Reading a nanobody interface through its substitutions

The target is a WXG100 family type VII secretion target from Bacillus, with the sequence: MRQMYFNEEHIEAALGRLTNLIIDINKNQERVNDIYNLIQAGWSQNGAGKKAIEDLEYLRKELNHSVNEIETKKQRLRDDWELIKAVDRSYK

The starting nanobody, numbered sequentially rather than by an antibody scheme, is: QLQLVESGGGLVQAGGSLRLSCTASGSTDPMGWFRQGPGKEREFVAVVNWDGSLTYYVDSVKGRFTISRDNAKNTLYLQMNSLKSEDTAVYYCAALTQVNGNQVYWGKGTRVTVSS

The predicted pose of the binder on its target:
């Protein structure tokens, strides 16, 4: 049975990866917003532009949900690590 | 102040192909194509962002039209294959700039006529 190791370097790398993922999603949100604005500027209320706008609204919602999920996971990882460190410091 | 100049429109037989170009006088992100057919409202056709990572097409042109851009030339392309009479329209280039991201710039349009 393989022994699992958690050390500060591994945890900090994982937190860093989650942070970079949030940054990447935020950049994609900006790009989606710019596309939304371009399509909306040409949209006449009737026609194919409505479906494109609806699809982009859904995508924006999904990206927001993904950021929130990742932020929650990142905070849980940080909290768990601080608890592990506190327990370890209490041992003699 | 941003200028967009379309070219490549013309008369083509159904089933044929055309490639539209739009040259911008400066940097743009995103860029797209709209069209207005006879007696119709202007409709969205296709859009692409700066690095090509995001593209979107109206359903009626998927599989037939391909949007692309050459950022070294500030030029947007629309490759139109398997053209149909309902594709007959004036095609307009549109873009946003990073300097004024709230203002959409429009070209004068290029006419495409698809004959049966």
């Amino acid at each position: 049975m393989r022994q699992m190791y958690f050390n500060e370097e591994h945890i900090e790398a994982a937190l860093g990866r989650l942070t970079n993922l949030i940054i990447d999603i935020n950049k994609n949100q900006e790009r989606v917003n710019d596309i939304y604005n371009l399509i909306q500027a040409g949209w006449s209320q009737n026609g194919a532009g409505k479906k494109a706008i609806e699809d982009l609204e859904y995508l924006r919602k999904e990206l927001n949900h993904s950021v929130n999920e990742i932020e929650t996971k990142k905070q849980r990882l940080r909290d768990d690590w601080e608890l592990i460190k506190a327990v370890d410091r209490s041992y003699k | 102040q941003l200028q967009l100049v379309e070219s490549g429109g013309g008369l083509v037989q159904a089933g044929g192909s055309l490639r539209l170009s739009c040259t911008a006088s400066g940097s743009t992100d995103p860029m797209g194509w709209f069209r207005q057919g006879p007696g119709k409202e202007r409709e969205f056709v296709a859009v692409v962002n700066w690095d090509g990572s995001l593209t979107y097409y109206v359903d009626s042109v998927k599989g037939r039209f391909t949007i692309s851009r050459d950022n070294a030339k500030n030029t947007l392309y629309l490759q139109m294959n398997s053209l149909k009479s309902e594709d007959t329209a004036v095609y307009y280039c549109a873009a946003l700039t990073q300097v004024n991201g709230n203002q959409v710039y429009w070209g004068k349009g290029t006419r495409v006529t698809v004959s049966s």

All structures and binding outcomes here are computed predictions, not measurements.

Problem 1. With the starting nanobody as the reference, would you keep the M31Y variant or drop it?

Solution. Drop it; predicted binding suffers. Binder M31 only grazes target L38, and with tyrosine there the nanobody cannot be placed reliably on the target. So faint a contact explains little, though the rigid ring may fit poorly where flexible methionine sits.

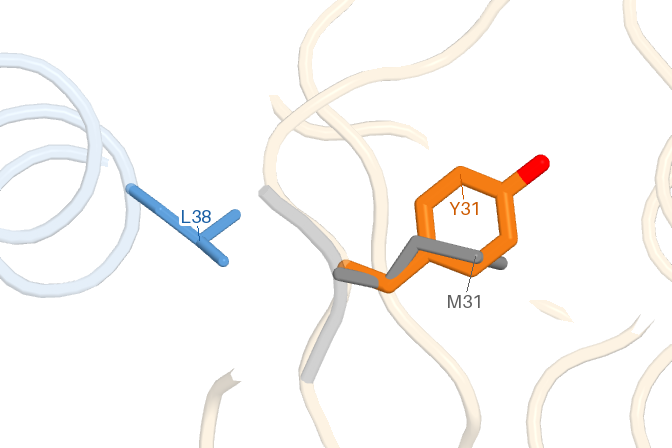
M31Y beside target L38, with the old side chain gray, the new one orange and the target residue blue. The close-ups each come from a single predicted structure, whose polar contacts are dashed; the text goes by what most predictions agree on, which may be fewer bonds.

Problem 2. Is this binder improved by D29G+L54V+Q98P?

Solution. It appears not; predicted binding hardly changes, and the reference stays. Binder positions 29 and 98 lose faint contacts with target D34, while the shorter V54 keeps target R31 but no longer reaches I35. Elsewhere, gains such as a backbone hydrogen bond from binder R42 to target N46 may offset lost packing.

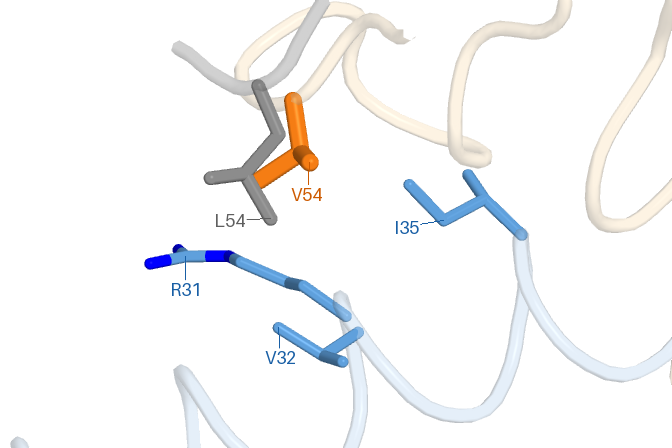
L54V with target R31, V32 and I35.

Problem 3. Can you tell how binding shifts, if at all, with D29G+L96P?

Solution. It is predicted to shift downward. Binder L96 rests against target D34 and L38 in the reference, and the variant has no dependable binding mode. Proline removes leucine's reach and constrains the backbone, making it a plausible culprit, though this round does not separate the substitutions.

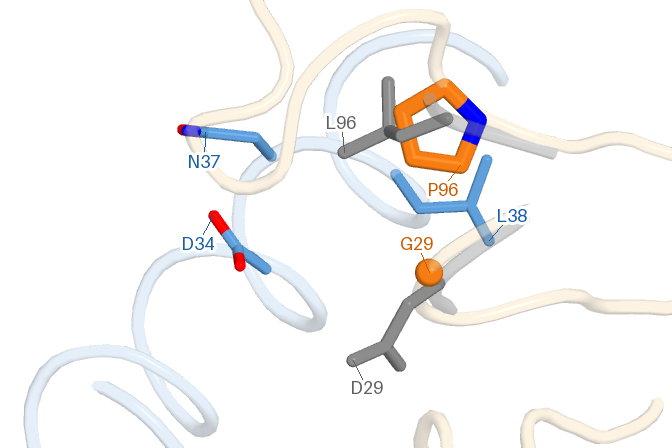
D29G+L96P laid onto the reference pose, with target D34, N37 and L38.

Problem 4. Is it true that S53I would leave binding unaffected?

Solution. Yes, modelled binding is essentially unaffected, and the reference stands. Binder S53 brushes target R31, whereas isoleucine finds no lasting partner, so little seems to be at stake. A hydrogen bond appears between binder N102 and target N37 without evident benefit.

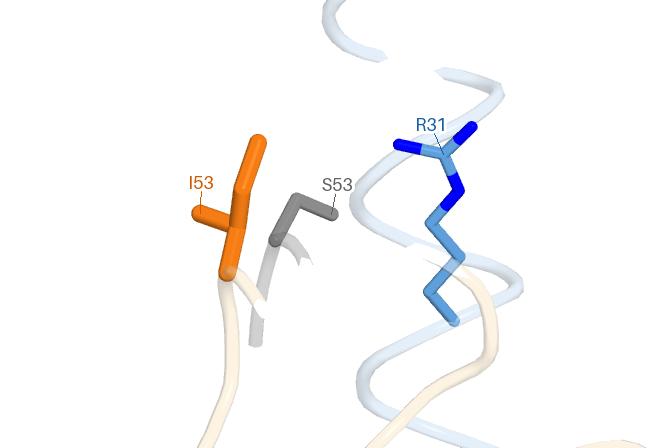
S53I with target R31.

Problem 5. Is P30T+M31I an upgrade?

Solution. No, a predicted downgrade. Binder P30 lies against D34, I35 and L38 on a target helix, with binder M31 at the fringe of that patch. The variant has no trustworthy placement. Two adjacent beta-branched residues may reshape the loop, but neither can be blamed alone.

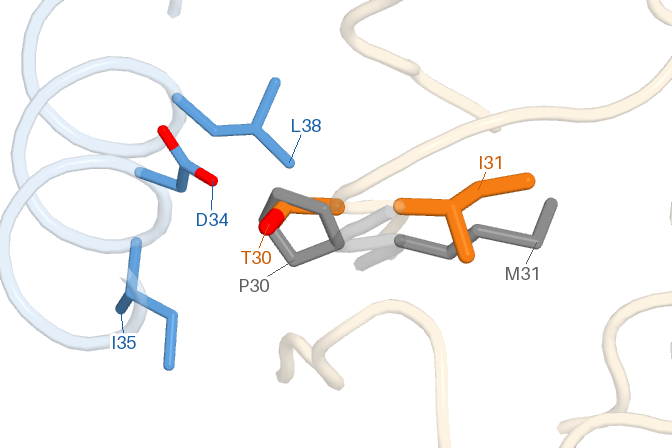
P30T+M31I with target D34, I35 and L38.

Problem 6. Is D29G alone harmful or helpful to the complex?

Solution. Helpful, by prediction, and this variant becomes the reference. Binder D29 sits at the edge of target D34, so glycine, which makes no regular contact, may relieve repulsion between two acids. Binder R42 gains a backbone hydrogen bond to target N46, and binder V47 and N49 meet target L38 and D34 respectively, although some other packing is lost. The companion substitutions in rounds 2 and 3 apparently cancel or outweigh this benefit.

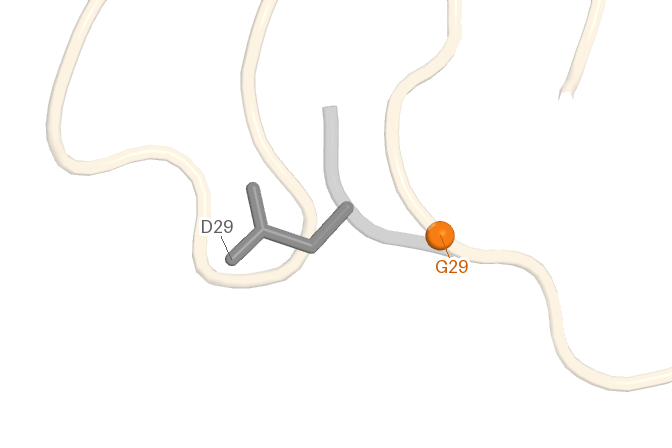
D29G, with no target residue near enough to be drawn.

Problem 7. Would you keep the T55L variant or drop it?

Solution. Drop it; binding is expected to suffer. Binder T55 has only a glancing contact with target I35, and the leucine variant finds no settled position. The contacts do not explain the loss, but they show that a nearby hydrophobic target residue is no guarantee that a greasier side chain will help.

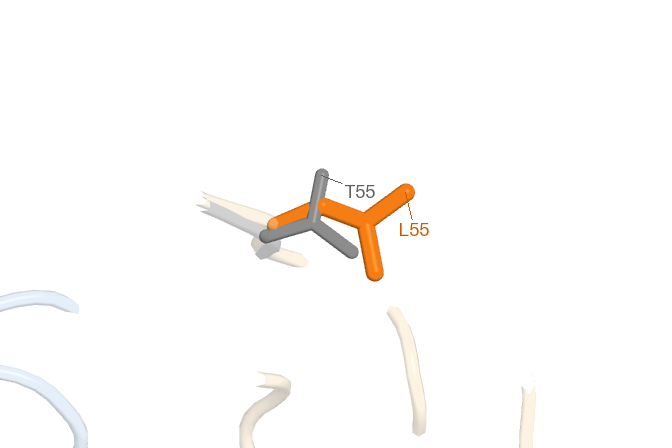
T55L, with no target residue close enough to show.

Problem 8. Is this binder improved by G32E+L96V?

Solution. It appears not; predicted binding worsens greatly. Binder G32 just reaches target L38, while binder L96 leans on target N37 and L38. No reliable complex emerges for the variant. Glutamate probably pushes bulk and charge toward a hydrophobic spot just as valine shortens the side chain covering it, though their shares are unknown.

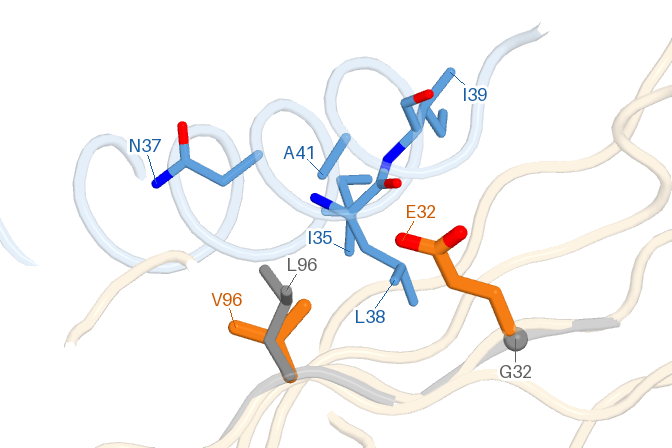
G32E+L96V laid onto the reference pose, with target I35, N37, L38, I39 and A41.

Problem 9. How does binding shift, if at all, with M31F+A95L?

Solution. It shifts downward in the prediction. Binder M31 and A95 both skim target L38, and enlarging them leaves the binding mode uncertain. Together with M31Y, this suggests that position 31 accommodates aromatic rings poorly, although crowding by L95 could also be responsible.

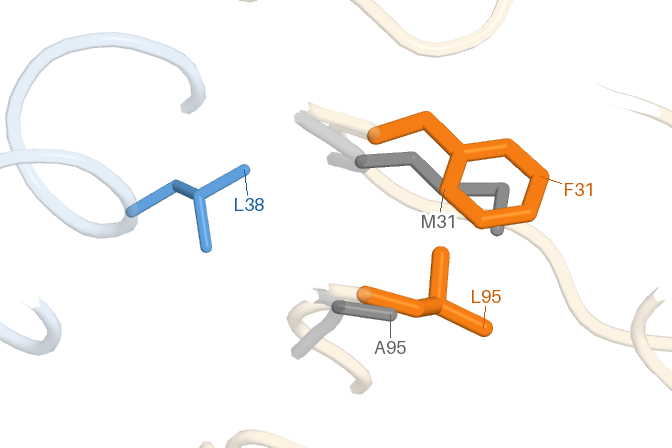
M31F+A95L with target L38.

Problem 10. Is it true that L96D would leave binding unaffected?

Solution. No, predicted binding drops. Binder L96 covers target N37 and L38, whereas aspartate holds neither. Binder N100 gains a backbone hydrogen bond to target D34, but binder N49 and S53 lose packing. This lone substitution suggests that position 96 needs nonpolar surface facing the target's leucine, which a short, charged side chain cannot supply.

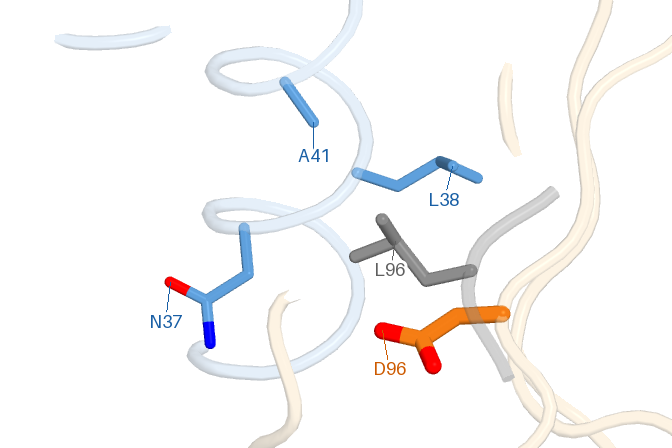
L96D with target N37, L38 and A41.

Problem 11. Is P30A+G101P an upgrade?

Solution. Yes, a predicted upgrade, and both substitutions join the reference. Binder A30 keeps proline's contacts with target D34 and L38, adds I35, and forms a backbone hydrogen bond to D34. Unlike proline, alanine has a backbone NH to donate, which plausibly explains that bond. Binder P101 lightly meets target N37, where glycine has no consistent contact, and binder W50 settles against target E30, R31 and D34. The credit belongs to the pair.

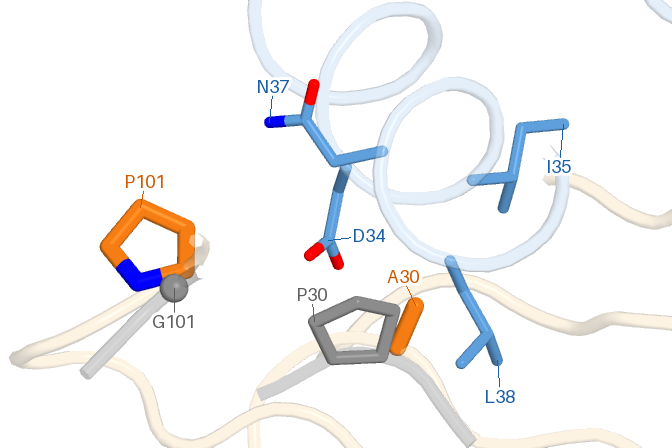
P30A+G101P with target D34, I35, N37 and L38.

Problem 12. Is S53D harmful or helpful to the complex?

Solution. Very harmful, by prediction. The hydrogen bond from binder S53 to target R31 becomes a salt bridge, which sounds attractive. However, binder N49 loses its packing against target R31, and binder W50 loses its own against target E30 and R31. The new charge pair may draw the arginine out of a better arrangement, and it puts a second acid near binder D51.

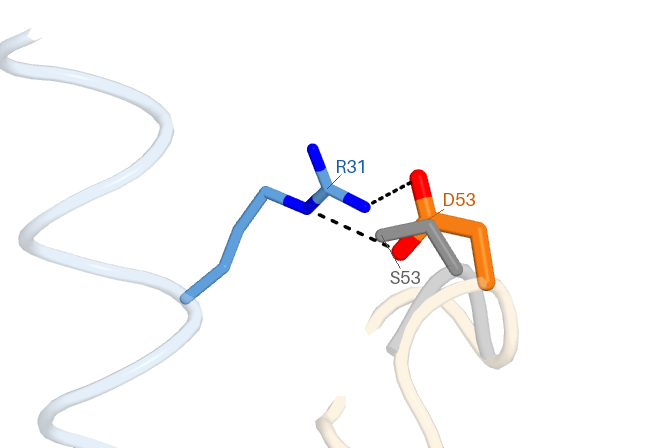
S53D with target R31.

Problem 13. Would you keep the S53I+L54V+T97D variant or drop it?

Solution. Keep it; predicted binding improves, making this the reference. Binder I53 trades serine's hydrogen bond for packing against target R31, while V54 retains target R31 and I35 but gives up V32. Binder position 97 has no persistent target contact before or after. Binder D51 and P101 also fit more closely against target R31 and N37 respectively. S53I and L54V each appear in earlier neutral rounds, so the gain could come from their pairing, the changed background or an indirect effect of T97D.

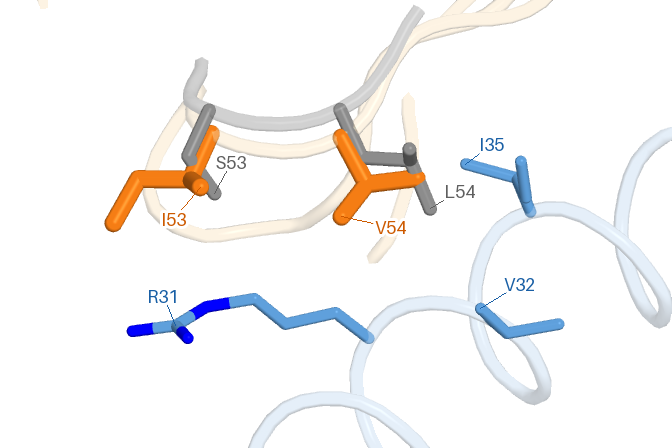
S53I+L54V with target R31, V32 and I35.

Problem 14. Is this binder improved by D51T?

Solution. It appears not; modelled binding worsens. Binder D51 lies against target R31 and forms a salt bridge with it, whereas neutral threonine keeps only a slight touch. With no other contacts changing, the lost pairing with arginine is the likely cause.

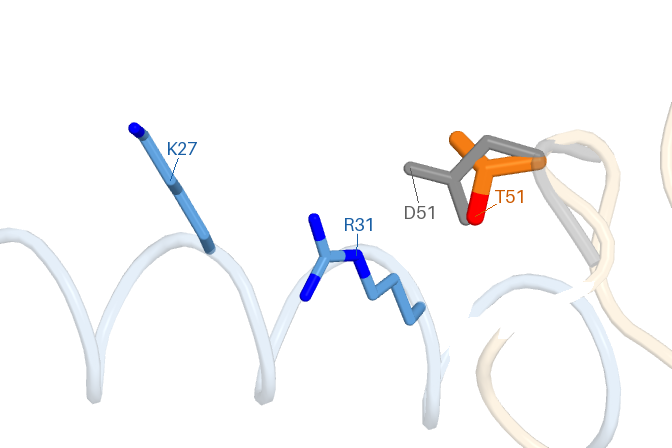
D51T with target K27 and R31.

Problem 15. Can you tell how binding shifts, if at all, with D51Y?

Solution. It is predicted to shift sharply downward. Tyrosine cannot reproduce the salt bridge from binder D51 to target R31, and the variant has no credible placement. Aromatic rings can stack on arginine, but here the bulk seems to compound the loss of charge.

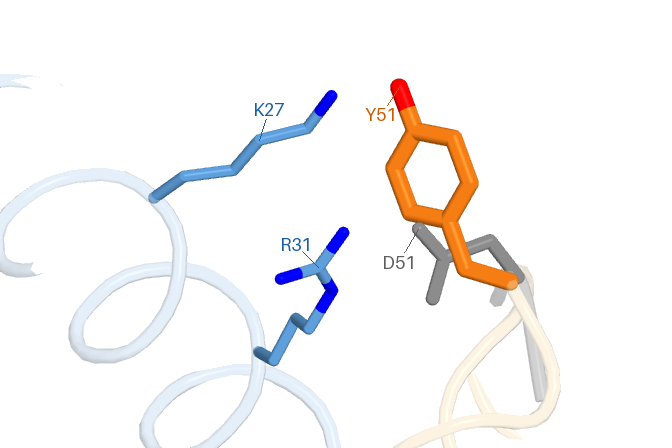
D51Y laid onto the reference pose, with target K27 and R31.

Problem 16. Is it true that V48Y+N49Y+P101W would leave binding unaffected?

Solution. No, predicted binding falls steeply. In the reference, binder V48 grazes target I35, N49 nestles against target R31 and D34, and P101 meets target N37. With three large aromatics installed, no dependable complex emerges. Crowding is plausible, but this round cannot locate it.

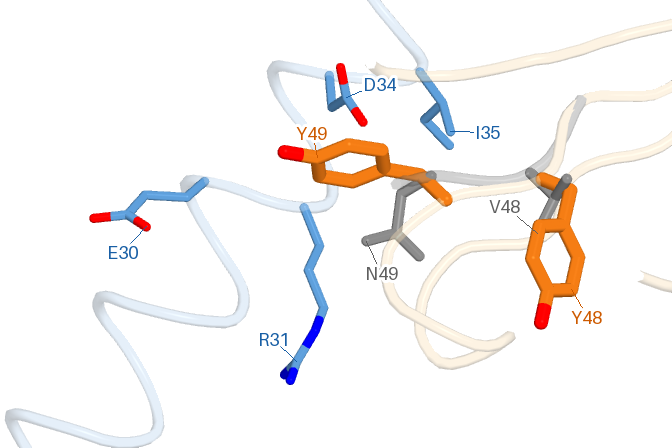
V48Y+N49Y laid onto the reference pose, with target E30, R31, D34 and I35.

Problem 17. Is N49Y alone an upgrade?

Solution. No, a large predicted downgrade. The compact, polar binder N49 fits against target R31 and D34, and tyrosine again leaves the binding mode unresolved, probably because its ring lacks room. This substitution could suffice to explain the previous round, though that does not show the other two to be harmless.

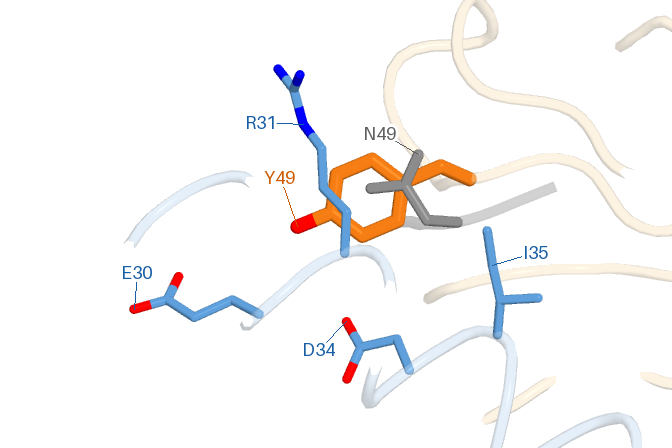
N49Y with target E30, R31, D34 and I35.

Problem 18. Is D51W harmful or helpful to the complex?

Solution. Severely harmful, as computed. Tryptophan removes the binder charge that pairs with target R31, and the nanobody cannot be positioned with confidence. Position 51 shows a consistent pattern: a small neutral replacement is costly, and large aromatic ones cost more.

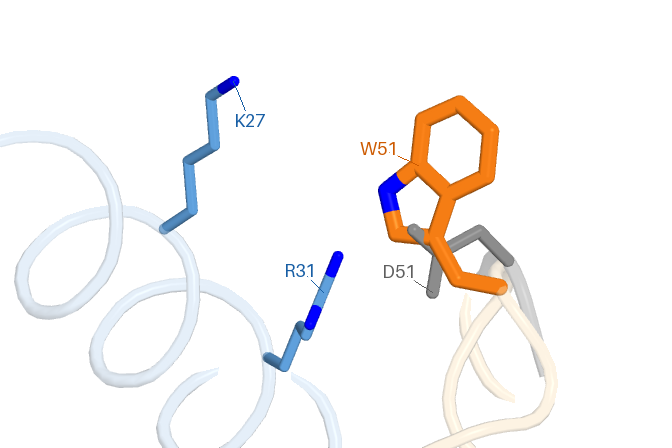
D51W laid onto the reference pose, with target K27 and R31.

Problem 19. Would you keep the G29T variant or drop it?

Solution. Either way; predicted binding hardly shifts, so the reference keeps glycine. Binder T29 turns a marginal contact with target D34 into a hydrogen bond, but packing is lost between binder A30 and target I35, and between binder P101 and target N37. Gain and losses seem to cancel.

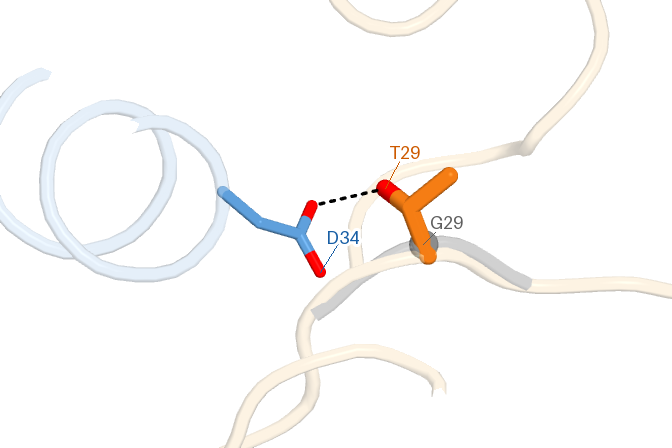
G29T with target D34.

The best design overall is the reference from round 13, carrying D29G+P30A+S53I+L54V+T97D+G101P: QLQLVESGGGLVQAGGSLRLSCTASGSTGAMGWFRQGPGKEREFVAVVNWDGIVTYYVDSVKGRFTISRDNAKNTLYLQMNSLKSEDTAVYYCAALDQVNPNQVYWGKGTRVTVSS

It is predicted to bind far better than the starting nanobody, with moderate confidence in the modelled interface.

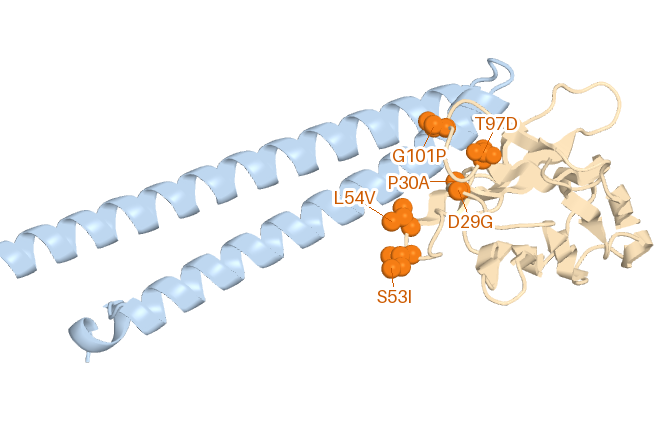
The whole final complex, with the target pale blue, the binder pale orange and side chains that differ from the start as orange spheres.

What does this target want from a binder? Around target R31, the predictions favor an aspartate at binder position 51 for the salt bridge, supported by compact N49 and by packing from W50, I53 and V54. They disfavor losing that charge, placing aromatics at 49 or 51, and adding another acid at 53, even though it forms a salt bridge too.

Along target D34, I35, N37 and L38, they favor a small uncharged residue at binder position 29 and leucine at 96. Alanine at 30, with its backbone available for hydrogen bonding, is favored together with proline at 101. Tyrosine at 31, leucine at 55 and aspartate at 96 are disfavored, as are the combinations that enlarge 32 or 95, so a faint contact should not be mistaken for spare room.

The rest of the modelled interface is not tested by substitution. Binder V47 and V104 flank target L38, binder F34 and W106 cover target G42, and binder F44 and Y56 meet target A52. Binder Y56 also hydrogen bonds to target D55, binder R42 makes backbone hydrogen bonds to the target loop at S44 and N46, and binder D59 pairs with target K51. The design the predictions favor keeps this broad hydrophobic face and its polar anchors, with modestly sized side chains at the substituted positions along the target helix.